Student: A phenylalanine is the lone aromatic residue at this site on a Cro/Cl family transcriptional regulator from Gammaproteobacteria. The binder is a nanobody, and numbering runs sequentially along each chain.

The target is: MSPIEVAVKAVGSQAALARELGVSAPFVSQMVSGVKNVPPGLCRAIEALTGGEVTAEQLRPDVFERVATESAA

The starting nanobody is: QVQLQESGGGLVQAGGSLRLSCAASGSLSNIINSGWYRQAPGKEREFVAAIFIDGDTDYADSVKGRFTISRDNAKNTVYLQMNSLKPEDTAVYYCAVLKLYSSIKRYWGQGTQVTVSS

Predicted starting complex, target first:
């Protein structure tokens, strides 16, 4: 399950996620299918909506640098 | 807090063009996107267009190719250029801004009427 699919499940539906993010339903559908990358500006919003279950670095690892030191515990 | 002032609505003939403006003031930090929604009588408010902080855009299928969202950062103003207008575009158009602090918060303008006559 891709990070964006996890976010859809956490929020409840593609329509609900679209409403929360202020985008069209096809915009979310295209992100889920992989046709469209998640815009960097939405990544933190998705992280907040999922309570951190999905992180910005999981959504766009090419934009957000993963910092391994935070996982040392 | 964000205040949104919409302008540019009115009556226009089918096939015509209209440009809506949304001037934003107040606390403008942490904006996720700005956008336009519309609501026709007896219908639910529907998404029209959004513009993200990086300049990427999103459009409802019904307006794609006819409407263009843009932003002037110096004026803190978002525009909706509406071309090739159809009677089904008739609605109250609302500007919206989404901000992120600990959670997403949405701010709405008061709306501006667009009426497209055939």
């Amino acid at each position: 399950m891709s990070p964006i699919e996890v976010a859809v499940k956490a929020v409840g539906s593609q329509a609900a996620l679209a409403r929360e993010l202020g985008v069209s339903a096809p915009f979310v559908s295209q992100m889920v299918s992989g046709v469209k990358n998640v815009p960097p500006g939405l990544c933190r919003a998705i992280e907040a909506l999922t309570g951190g279950e999905v992180t910005a670095e999981q959504l766009r690892p090419d934009v957000f640098e993963r910092v391994a030191t935070e996982s040392a515990a | 807090q964000v205040q949104l002032q919409e302008s540019g609505g009115g009556l226009v003939q089918a096939g015509g063009s209209l440009r809506l403006s949304c001037a934003a003031s107040g606390s403008l930090s942490n904006i996720i996107n700005s956008g336009w929604y519309r609501q026709a009588p007896g219908k639910e408010r529907e998404f029209v267009a959004a513009i993200f902080i990086d300049g990427d855009t999103d459009y409802a299928d019904s307006v794609k190719g006819r409407f263009t969202i843009s932003r002037d950062n110096a004026k803190n103003t978002v525009y909706l250029q509406m071309n090739s207008l159809k009677p089904e575009d008739t609605a109250v158009y609302y500007c919206a801004v989404l901000k992120l602090y600990s959670s997403i918060k949405r701010y709405w303008g008061q709306g501006t009427q667009v009426t497209v006559s055939s």

How do they meet?

Tutor: Every structure and outcome here is computed rather than measured, with each effect reflecting how a model rates the predicted interface. That phenylalanine, target F27, lies against binder F52 and D58 in CDR2. In CDR3, binder L98, L100 and I104 cover target L21, R44, A45 and L49. This design is our first baseline.

Student: What does D58→I/Y59→N do in CDR2?

Tutor: The variant is far less likely to bind, by the model. Binder D58 hydrogen-bonds to the side chain and backbone of target S24, which binder Y59 only grazes. Isoleucine's side chain cannot make those bonds, a plausible cause, though the variant has no reliable modelled placement.

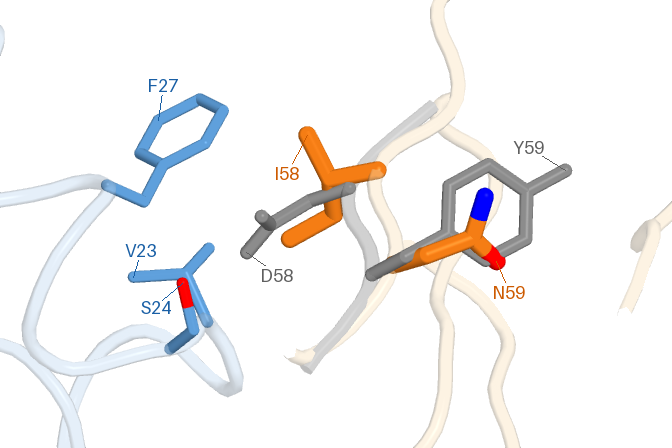
D58→I/Y59→N overlaid on the baseline pose, with old side chains gray, new ones orange, and target V23, S24 and F27 blue. Here and below, any dashes link polar atoms that lie close in one sampled model; the discussion ignores those that don't recur across predictions.

Student: And D56→W/L100→G?

Tutor: Predicted binding is much weaker, with no dependable pose. Binder D56 in CDR2 only brushes target P39, while binder L100 rests on target R44 and A45. Glycine removes that packing surface and tryptophan adds bulk, so either could be responsible.

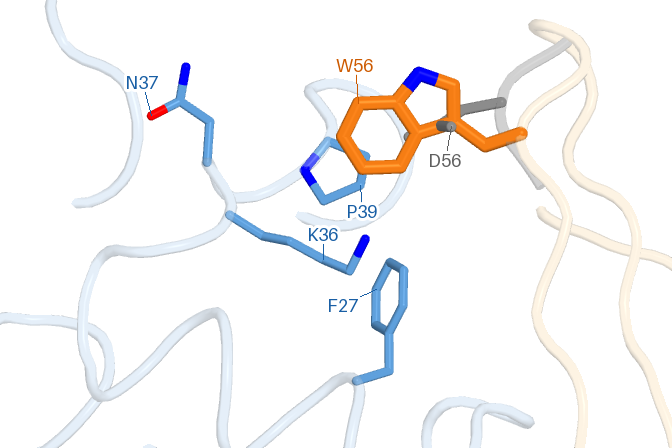
D56→W near target F27, K36, N37 and P39.

Student: What about D58→L alone?

Tutor: It is far less likely to bind, by the model, which cannot place it with confidence. Leucine is shaped roughly like aspartate but is nonpolar, suggesting that the hydrogen bonds to target S24 matter.

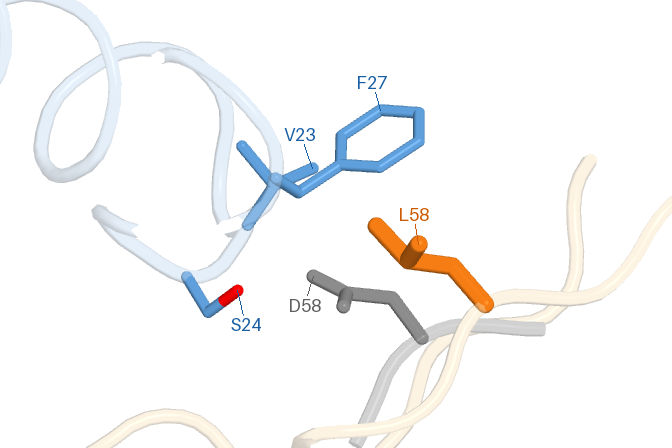
D58→L beside target V23, S24 and F27.

Student: How does L98→V/L100→S fare in CDR3?

Tutor: It is predicted to bind far more weakly, and its placement is uncertain. The binder's leucines cover target L21, R44 and A45. Shorter side chains probably fall short of that helical surface, though their separate effects are unknown.

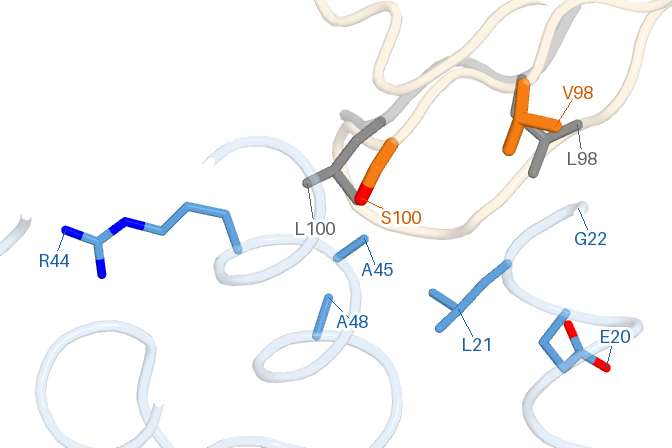
L98→V/L100→S with target L21, R44 and A45.

Student: What comes of D54→E/S102→R?

Tutor: This variant is predicted to bind more tightly and becomes the baseline. In CDR2, binder D54 scarcely reaches target P40, whereas E54 lies against it and hydrogen-bonds to the target G41 backbone. In CDR3, binder S102 skims target A48, and R102 finds no lasting partner. Glutamate's extra reach is the likelier explanation, although it is not isolated.

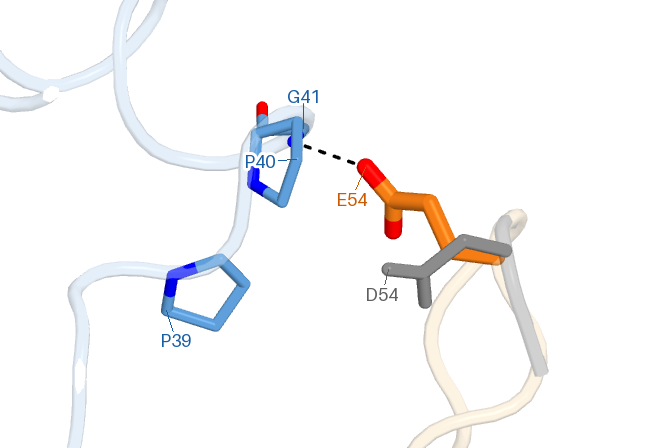
D54→E beside target P39, P40 and G41.

Student: And N33→L/R106→T?

Tutor: By the model, binding is less likely. Binder N33 in CDR1 and R106 in CDR3 hydrogen-bond to the target backbone at L21 and R19, respectively. The leucine makes only glancing contacts and the threonine no steady ones, so either lost bond might contribute.

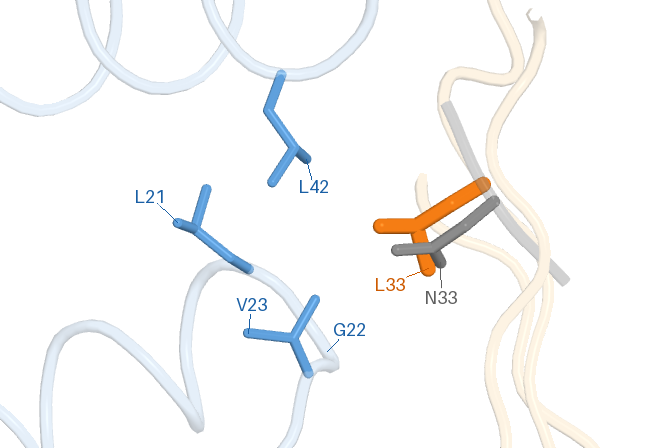
N33→L among target L21, G22, V23 and L42.

Student: What happens with D58→S/R106→M?

Tutor: Predicted binding weakens greatly. Binder S58 keeps the hydrogen bonds to target S24 and touches V23 and F27, while binder M106 loses the bond to target R19. The contacts hardly explain so large a drop, though both replacements also remove a charge.

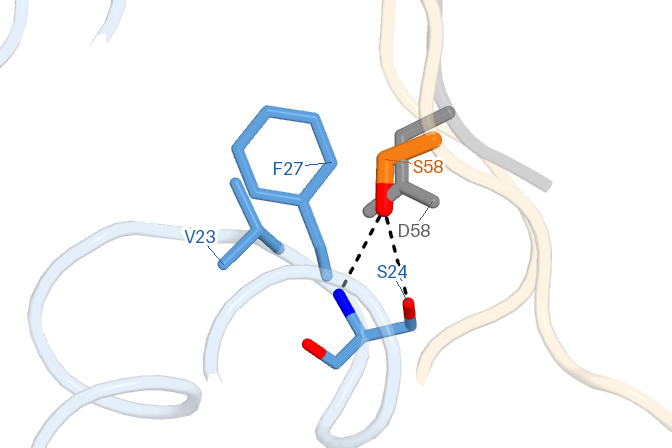
D58→S with target V23, S24 and F27.

Student: What about N33→L/I104→L?

Tutor: This one is more likely to bind, by the model, and both replacements join the baseline. Binder L33 again trades a hydrogen bond for light contacts, and L104 covers target A45 and L49 as isoleucine does. The binder's framework Y37 now presses against target G22 and bonds to its backbone. Perhaps the leucines let the nanobody settle differently. The result also casts suspicion on R106→T in the earlier pair.

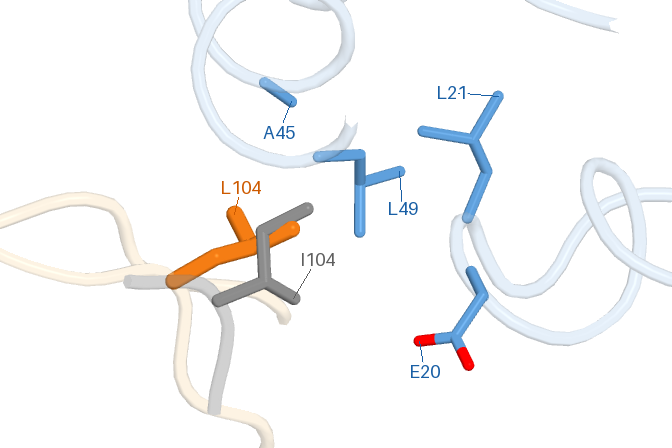
I104→L near target E20, L21, A45 and L49.

Student: How does L33→I/L98→K compare?

Tutor: It is predicted to bind much more weakly, and no trustworthy pose emerges. Binder L33 only skims the target, but L98 sits against target L21. Putting a charged lysine on that hydrophobic spot is a likely problem.

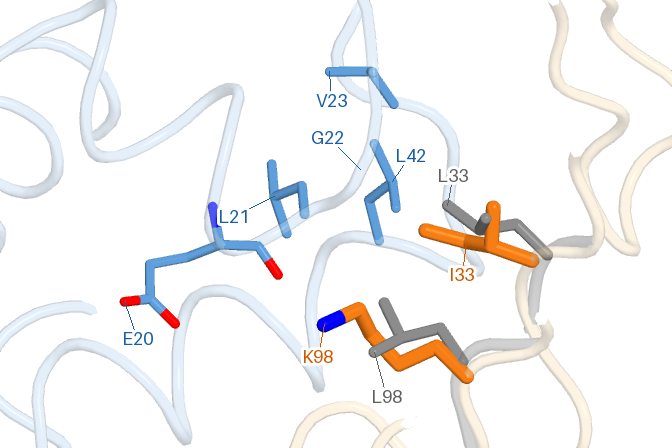
L33→I/L98→K overlaid on the baseline pose, near target L21, G22, V23 and L42.

Student: And F52→I/R106→I?

Tutor: Predicted binding is about the same, so the baseline stays. Binder I52 retains target F27, P39 and L42 but loses V23. Binder R106, by now bonded to the backbone of target E20 and L21, gives way to an unengaged isoleucine. Binder Y37 lets go of target G22 as binder L33 moves against it. Gains may offset losses, or the arginine may be dispensable here.

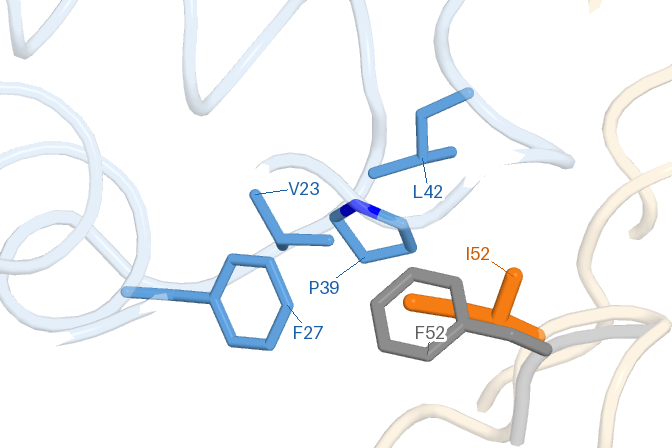
F52→I among target V23, F27, P39 and L42.

Student: What does I32→Y/F52→I give?

Tutor: It is about as likely to bind, by the model, and is not carried forward. In CDR1, binder I32 touches target G41 and A45, while the tyrosine covers L42 and A45 and bonds to the L21 backbone. Binder I52 exchanges target V23 for G41, and binder Y37 and E54 lose some packing. A new hydrogen bond need not bring a net gain.

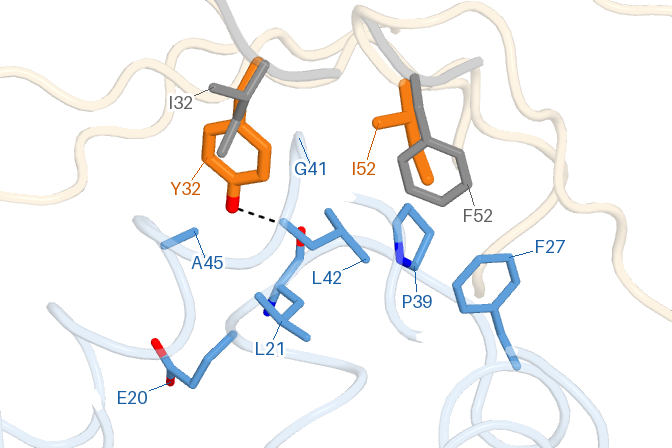
I32→Y/F52→I with target L21, F27, P39, G41, L42 and A45.

Student: And F52→L alone?

Tutor: Tighter binding is predicted, making this the baseline. Binder L52 keeps target P39 and L42 while giving up V23 and F27. Lost contacts do not explain a gain, but leucine may fit more comfortably than the aromatic ring.

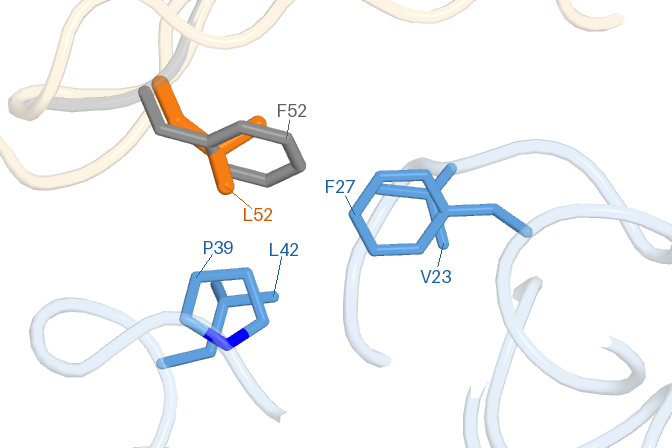
F52→L among target V23, F27, P39 and L42.

Student: What follows from E54→D/R106→T?

Tutor: The variant is predicted to bind more weakly. The shorter binder side chains lose their hydrogen bonds to the target backbone at G41 and E20, respectively, and binder Y37 leaves target G22. A new salt bridge between binder D56 and target K36 apparently cannot compensate.

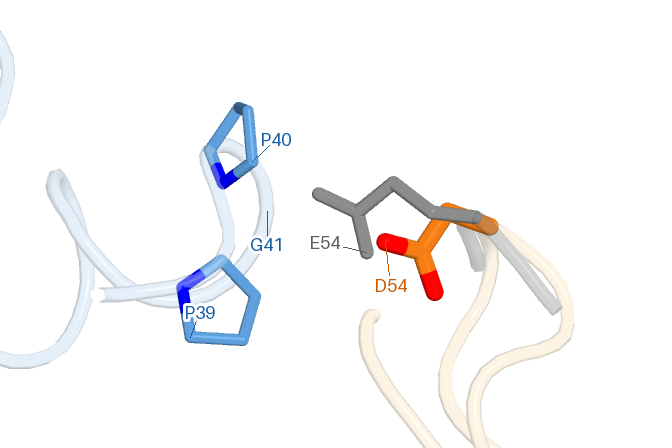
E54→D beside target P39, P40 and G41.

Student: And E54→D/L104→I?

Tutor: Binding becomes less likely, by the model. Binder D54 again misses target G41, while binder I104 still covers target A45 and L49. The same salt bridge appears, and binder Y37 loses its packing on target G22. Together, these variants suggest that glutamate's length helps, though neither tests it alone.

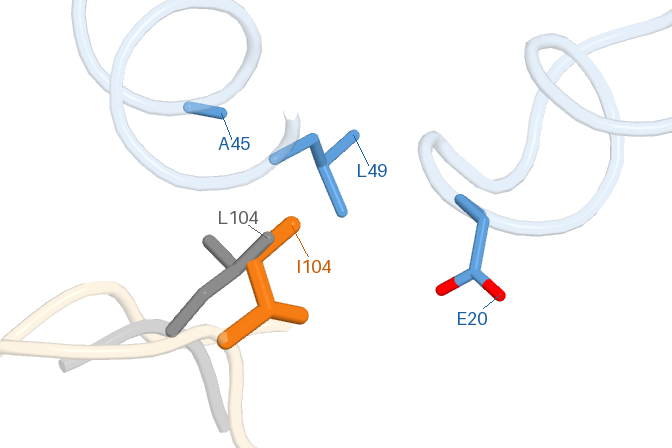
L104→I near target E20, A45 and L49.

Student: What about L33→I by itself?

Tutor: Predicted binding is essentially unchanged, and the baseline keeps leucine. Binder I33 nestles against target L21 and L42, but binder Y37 loses target G22, possibly an even trade. This tolerance points toward lysine as the trouble in L33→I/L98→K.

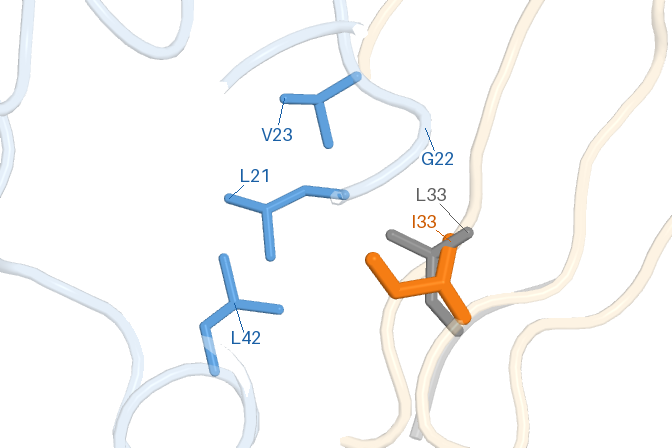
L33→I among target L21, G22, V23 and L42.

Student: How does D58→Y fare?

Tutor: It is far less likely to bind, by the model, and has no convincing placement. Tyrosine carries a hydroxyl, but its long ring probably cannot reproduce aspartate's close bonds to target S24 while fitting beside F27.

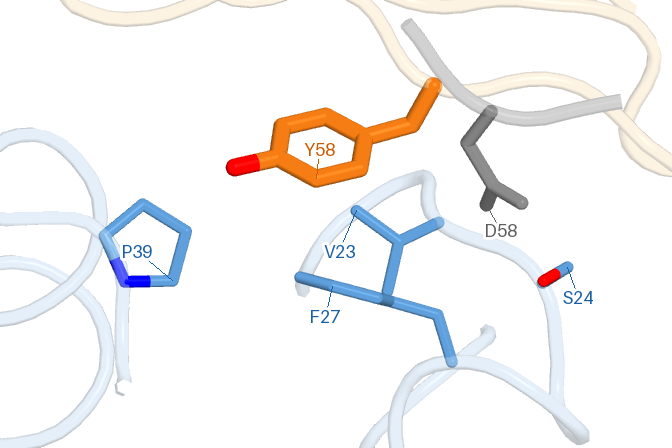
D58→Y near target V23, S24, F27 and P39.

Student: Which design comes out best overall?

Tutor: The one carrying N33→L/F52→L/D54→E/S102→R/I104→L. It is predicted to bind far more tightly than the start, with a confidently modelled interface.

Its sequence is: QVQLQESGGGLVQAGGSLRLSCAASGSLSNIILSGWYRQAPGKEREFVAAILIEGDTDYADSVKGRFTISRDNAKNTVYLQMNSLKPEDTAVYYCAVLKLYRSLKRYWGQGTQVTVSS

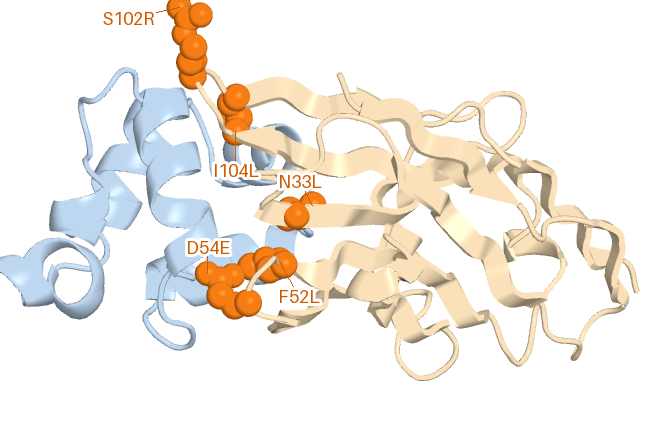
The final complex, with the target pale blue, the binder pale orange and side chains that differ from the start as orange spheres.

Student: So what does this target want from a binder?

Tutor: The predictions favor hydrogen bonds to its exposed backbone, with leucines covering the hydrophobic surface nearby. The clearest preference is for binder D58 against target S24 and F27, since every variant replacing it fares far worse. Glutamate at binder position 54 reaches target G41. Binder R106 bonds to target E20, though it seems less essential, and framework Y37 and F47 lay aromatic side chains along the target loop from G22 to S24.

For packing, the predictions favor binder L52 on target P39 and L42, binder L98 on target L21, binder L100 on target R44, and binder L104 on target A45 and L49. Of these, only L52 is tested alone. Binder position 33 accepts leucine or isoleucine. The changes to avoid are hydrophobic or bulky residues at binder position 58 and, on the evidence of paired replacements, a charge at 98 or shorter side chains at 54, 98 and 100.